# Shaping a nanobody against a YgjP-like metallopeptidase

The target was a YgjP-like metallopeptidase domain-containing protein from Lachnospiraceae, possibly a single domain of it. The site was a mostly helical surface, where methionine and aromatic side chains lay alongside polar and charged ones.

Target sequence: MKYNEKYHIILPMEKYENMVQLWMHSEGSKIFKKKLNDFAREMNVHFNMVRIKNVKTIWGSCSSKKNLNFNFRLFFLPESLIDYVCVHELAHLKQMNHSKEFWNEVEKQIPDYKKRRDELKRYI

Starting nanobody: EVQLVESGGGLVQPGRSLTLSCAASGFTASLWGTGWYRQAPGKQRELVAAIINTYTSYADSVKGRFTISRDNAKNSIYLQMNSLRPEDTALYYCAAYDPRTVKFYWGQGTQVTVSS

Predicted complex (target, then binder):
Amino acid sequence: MKYNEKYHIILPMEKYENMVQLWMHSEGSKIFKKKLNDFAREMNVHFNMVRIKNVKTIWGSCSSKKNLNFNFRLFFLPESLIDYVCVHELAHLKQMNHSKEFWNEVEKQIPDYKKRRDELKRYI
Amino acid sequence: EVQLVESGGGLVQPGRSLTLSCAASGFTASLWGTGWYRQAPGKQRELVAAIINTYTSYADSVKGRFTISRDNAKNSIYLQMNSLRPEDTALYYCAAYDPRTVKFYWGQGTQVTVSS
Repeated sequence: MKYNEKYHIILPMEKYENMVQLWMHSEGSKIFKKKLNDFAREMNVHFNMVRIKNVKTIWGSCSSKKNLNFNFRLFFLPESLIDYVCVHELAHLKQMNHSKEFWNEVEKQIPDYKKRRDELKRYI
Repeated sequence: EVQLVESGGGLVQPGRSLTLSCAASGFTASLWGTGWYRQAPGKQRELVAAIINTYTSYADSVKGRFTISRDNAKNSIYLQMNSLRPEDTALYYCAAYDPRTVKFYWGQGTQVTVSS
């Protein structure tokens, strides 16, 4: 599936941190884009745009305007944890709160999400 | 203490090849972002190749000519530079990015000069 303009890079203005820009034009970013679209299709959700940010405190977020944000640090994680964060943020397109219904959406995609959520805590 | 020590630079004719090496210590290179930057005289430092996790990436200007690799056993990063051109002349820096602290580290650089 081809993207037009759903991905924007928000980069630090520091010239030595352009690794994010280079990654956005790499095979790694293409694999991530495909992964996110595949999950969105399977979950029957739609998002407006995706941003990659270099921030210290969160792995991802989803705004009420259906904009997804992912921390660049995400791409240093094992794939199972990348999958979990993707599904977590995509589930917010259906349930903004971390209700029982939210976790049901996550569990449909990732039955072992509790293990992955706990494992993710070790990476901070 | 994080250290990055580059080697392998030199004077080479256009069309020839060089291999740059970077010995890393004080961290595990496979867990960080690693790469090669270059800075030509009067220009800004630019990233030319990087490894993040298992994925490599390249600047458009070097794609198909340069290859980055990592030897985890030696904790070392390499840049194979083929089909060198005069515009590749620069001071080449090994760099490492710690994703946990969001800090960059640099070596002292190794000079590559491509000229007739």

Residues are numbered sequentially along each chain, without an antibody numbering scheme. All structures and effects on binding here were computed by a prediction model, and none was measured in a laboratory. Each mutant was made from, and compared with, the best design so far, called the baseline.

## 1. I to T at position 52

I52, in the nanobody's CDR2 loop, rested against the target's M19, W23, F72 and F76. Threonine was predicted to impair binding, and the mutant could not be placed reliably. A smaller, more polar side chain probably covered this hydrophobic cluster poorly.

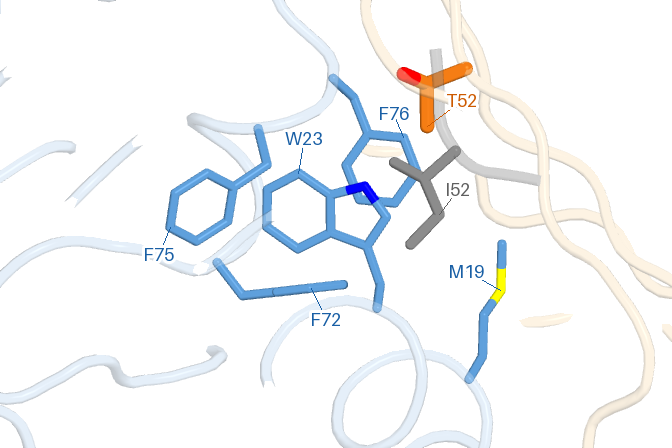
I to T at position 52 near the target's M19, W23, F72 and F76, with the old side chain gray, the new one orange and target residues blue. In every panel, a dashed line is a polar contact in that particular model; the description keeps to bonds found in a majority of the models.

## 2. Y to S at position 55

Also in CDR2, Y55 lay against the target's G28 and I31. Serine was predicted to be tolerated, leaving the baseline unchanged. It only grazed G28, and the nanobody's N53 lost a hydrogen bond to the target's F75 backbone. The tyrosine ring apparently contributed little.

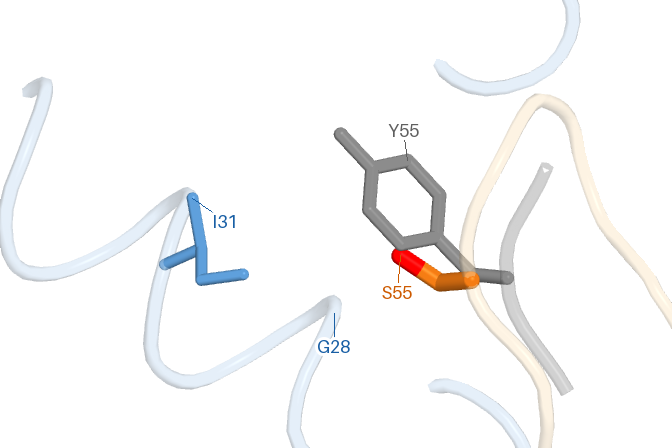
Y to S at position 55, beside the target's G28 and I31.

## 3. I to Y at position 52

Tyrosine replaced the isoleucine lying among the target's M19, W23, F72 and F76. The calculation strongly disfavored it and gave no dependable pose. Taken with threonine, this suggested a snug hydrophobic space with too little room for a tyrosine ring.

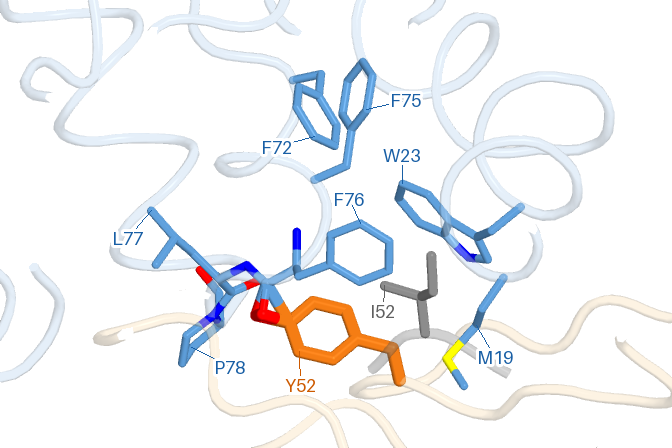
I to Y at position 52, with target residues including M19, W23, F72 and F76.

## 4. F to Q at position 104

F104, in CDR3, touched the target's Y16 and M19. Glutamine was predicted to improve binding, and this mutant became the baseline.

Q104 leaned on the target's N18 and hydrogen-bonded to the M19 backbone, which also gained a bond from the nanobody's framework Y37. Exposed backbone needs polar partners, so an amide may have suited this spot, though other contacts changed too.

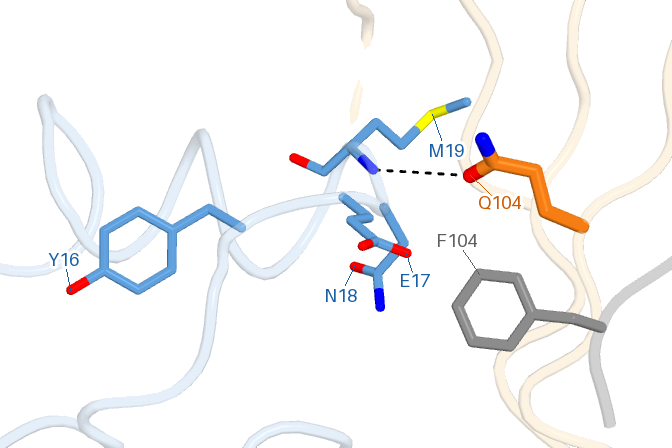
F to Q at position 104, alongside the target's Y16, E17, N18 and M19.

## 5. A to D at position 96

A96, at the base of CDR3, only brushed the target's M19. Aspartate was predicted to be severely damaging. It found no stable partner, the pose shifted, and the nanobody's Y37 and N53 lost their bonds to the target backbone at M19 and F75, respectively. Partly burying an unpaired charge was a plausible cause.

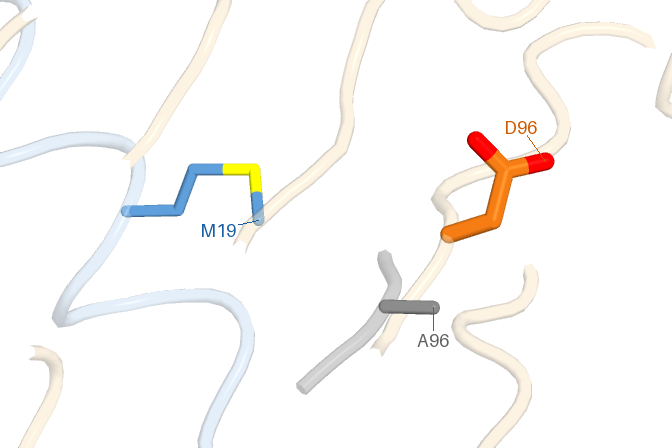
A to D at position 96, near the target's M19.

## 6. S to D at position 57

S57, in CDR2, made only faint contact with the target's W23 and E27. The aspartate mutant was expected to be a much weaker binder. No trustworthy pose emerged, but repulsion from the negatively charged E27 was a reasonable explanation.

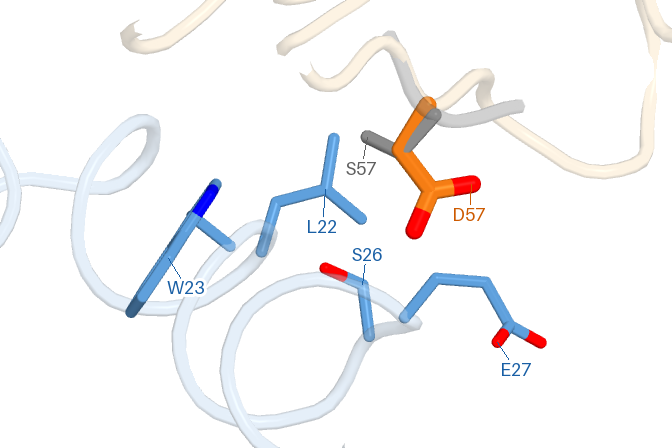
S to D at position 57, with the target's L22, W23, S26 and E27.

## 7. Q to W at position 104

Q104 contacted the target's N18 and bonded to the M19 backbone. Tryptophan came out about level in the prediction, so glutamine stayed.

In a shifted pose, W104 lay against the target's E17 and M19. Both hydrogen bonds to M19 disappeared, while the nanobody's S57 and P99 gained contacts. New packing may have offset the lost bonds, so a polar side chain was not the only workable option.

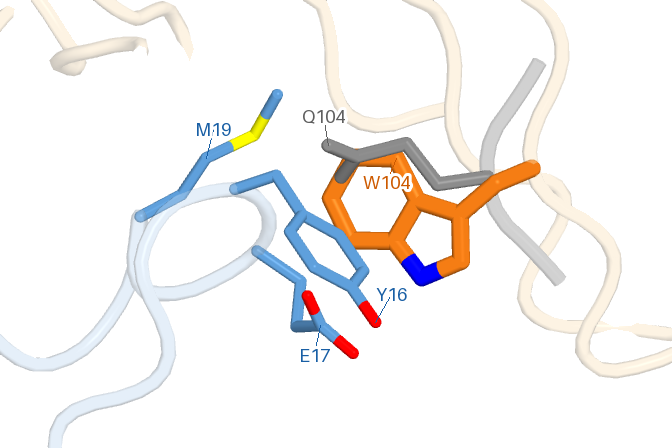
Q to W at position 104 near the target's Y16, E17 and M19, with the old binder laid onto the new pose.

## 8. L to R at position 31

L31, in CDR1, scarcely reached the target's F76. Arginine was predicted to be advantageous and joined the baseline. It was just as peripheral, although the nanobody's P99 and V102 gained contact with the target's F72. Arginine's own contacts did not explain the gain.

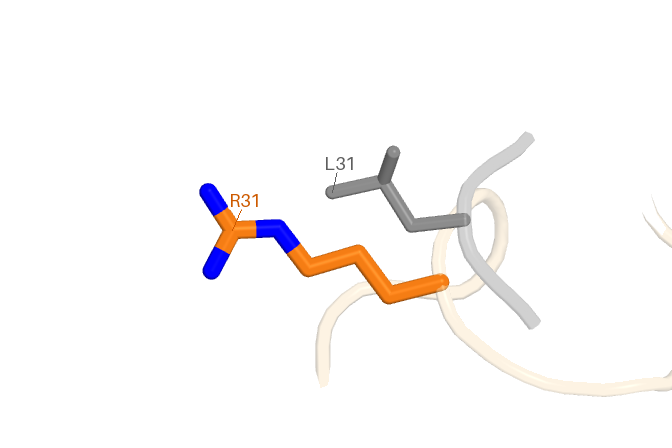
L to R at position 31, with no target residue close enough to draw.

## 9. A to Y at position 96

Tyrosine took the place of the alanine that skimmed the target's M19. The mutant came out behind in the prediction.

Y96 still hardly met M19. The nanobody's Y97 and P99 lost contact with the target's F72, and its R100 backbone lost a bond to the target's R73. Together with aspartate, this suggested that CDR3 sat best with a small, neutral residue here.

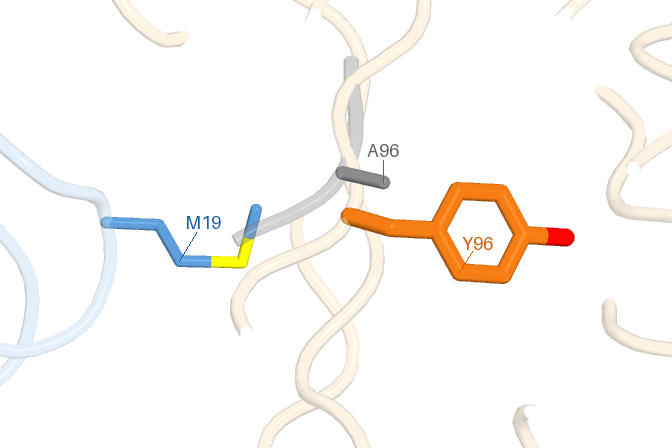
A to Y at position 96, beside the target's M19.

## 10. N to L at position 53

N53, in CDR2, hydrogen-bonded to the target backbone at F75 and L77 and rested against F75 and F76. Leucine was predicted to impair binding severely, leaving the pose uncertain. It is similar in size, but its side chain cannot form hydrogen bonds, which probably accounted for the loss.

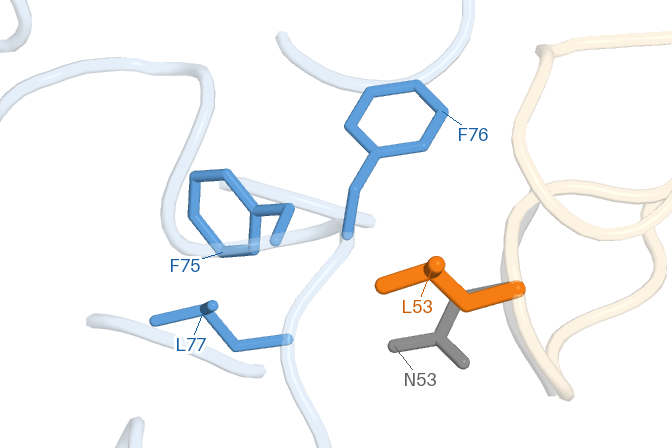
N to L at position 53 near the target's F75, F76 and L77, with the mutant laid onto the earlier design's pose.

## 11. V to F at position 102

V102, in CDR3, sat against the target's F72. Phenylalanine was disfavored by the calculation. The ring reached the target's N54, K56 and R73 instead, while the nanobody's P99 and R100 lost their backbone bonds to R73. The extra bulk seemed to disrupt more valuable contacts than it added.

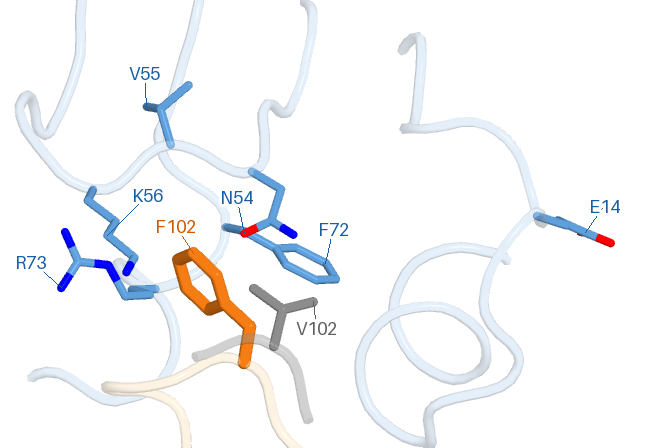
V to F at position 102, with target residues including N54, K56, F72 and R73.

## 12. Y to F at position 97

Y97, in CDR3, spanned the target's N18, M19, V20, F72 and F76. Phenylalanine came out ahead in the prediction and was carried forward.

It kept the same neighbors, while the nanobody's V102 gained contact with the target's P12 and its P99 left F72. Removing the hydroxyl probably avoided the cost of burying a polar group in largely hydrophobic surroundings.

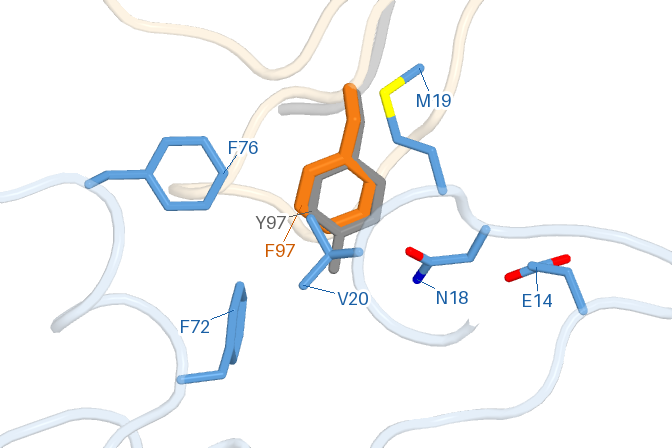
Y to F at position 97, among the target's N18, M19, V20, F72 and F76.

## 13. R to V at position 31

R31 had only a glancing contact with the target's F76. Valine was predicted to be tolerated, and the baseline kept arginine. The contacts were unchanged. Since a neutral residue did about as well, positive charge was unlikely to explain the earlier gain over leucine.

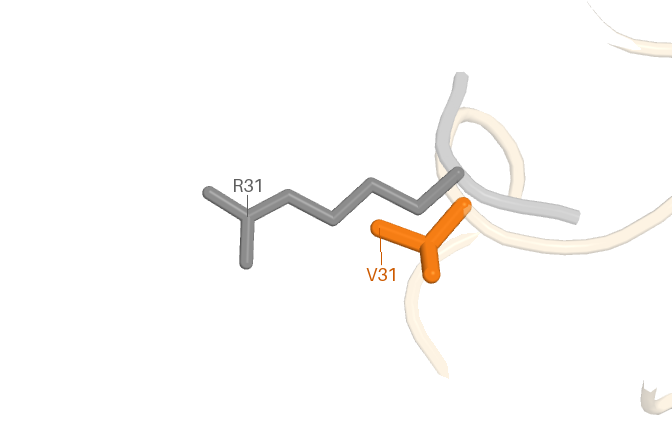
R to V at position 31, with no target residue near enough to show.

## 14. V to D at position 102

V102 now touched the target's P12 and F72. The aspartate mutant was expected to be a weaker binder.

D102 formed a hydrogen bond to the target's N54 and a salt bridge with R73, but valine's packing vanished, as did the bond from the nanobody's R100 backbone to R73. As with phenylalanine, engaging R73 directly seemed to disturb a better arrangement.

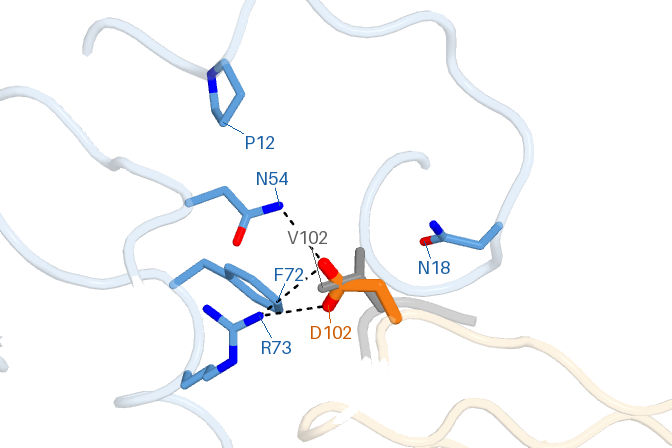
V to D at position 102, with the target's P12, N54, F72 and R73.

## 15. S to K at position 57

S57 lay just within reach of the target's W23, S26 and E27. Lysine was favored by the calculation and entered the baseline.

Its long chain ran along the target's L22, W23 and E27, forming a hydrogen bond to S26 and a salt bridge with E27. Charge complementarity would explain both this gain and the penalty for aspartate.

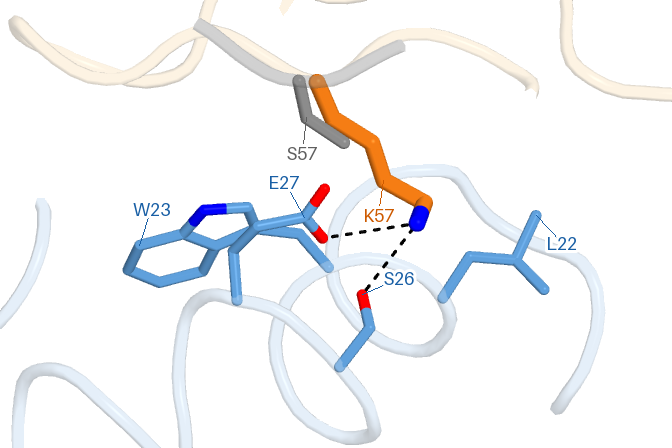
S to K at position 57, alongside the target's L22, W23, S26 and E27.

## 16. F to V at position 97

F97 linked the target's N18, M19 and V20 with F72 and F76. Valine was predicted to be damaging. It kept the first group but lost both phenylalanines, and new contacts elsewhere did not compensate. The position apparently needed a ring's reach to bridge both parts of the site.

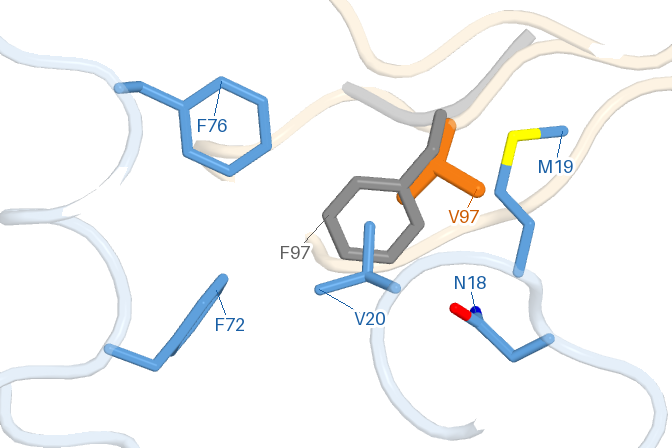
F to V at position 97, with the target's N18, M19, V20, F72 and F76.

## 17. R to G at position 100

R100, in CDR3, bonded through its backbone to the target's R73. Glycine left predicted binding about the same, and arginine was retained. The bond survived, suggesting that the side chain mattered little.

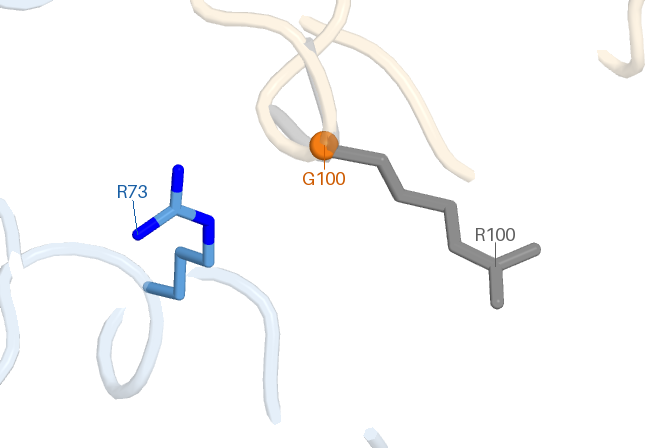
R to G at position 100, beside the target's R73.

## 18. P to W at position 99

P99, in CDR3, touched the target's F76 and made a backbone hydrogen bond to R73. Tryptophan came out behind in the prediction. It kept both interactions and added packing against the target's F72 and R73, so the contacts did not explain the decline. Proline's rigidity may have helped shape the loop.

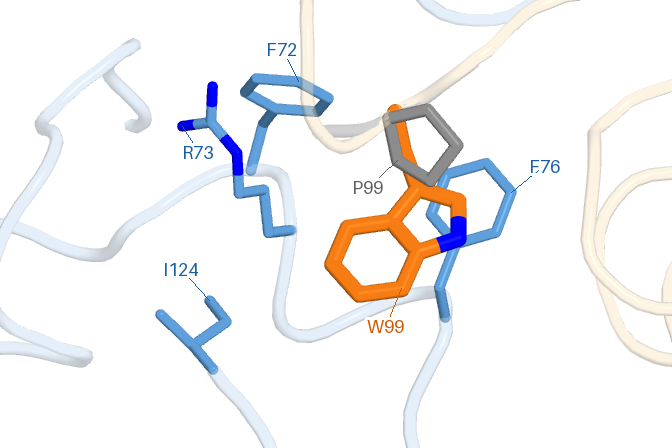
P to W at position 99, near the target's F72, R73 and F76.

## The resulting design

The best design was mutant 15, predicted to bind far better than the start. It carried four replacements: L to R at position 31, S to K at position 57, Y to F at position 97 and F to Q at position 104. Its interface was modelled with confidence.

Final nanobody: EVQLVESGGGLVQPGRSLTLSCAASGFTASRWGTGWYRQAPGKQRELVAAIINTYTKYADSVKGRFTISRDNAKNSIYLQMNSLRPEDTALYYCAAFDPRTVKQYWGQGTQVTVSS

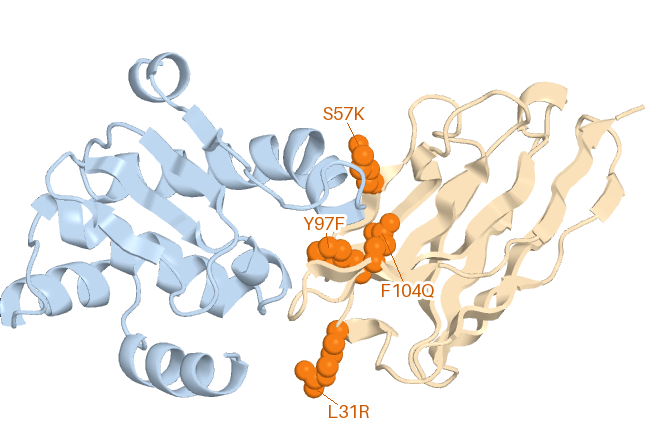
The final complex, with the target pale blue, the nanobody pale orange and side chains that differ from the start as orange spheres.

## What this target wants from a binder

The predictions favored well-fitted hydrophobic side chains over the target's M19, V20, W23, F72 and F76. On the nanobody, that meant isoleucine at 52, phenylalanine at 97 and a compact valine at 102, with L47 and A50 also covering M19.

Around that core, they favored specific polar partners. The nanobody's N53, Y37 and Q104 bonded to the target backbone, although tryptophan did about as well at 104. Its K57 paired with the target's E27, and its backbone at 99 and 100 held the target's R73. Nanobody positions 31, 55 and 100 allowed some latitude.

The calculations argued against threonine or tyrosine at 52, leucine at 53, a short side chain at 97, negative charge at 57, 96 or 102, and large rings at 96, 99 or 102. Extra contacts, even a salt bridge, did not guarantee better predicted binding.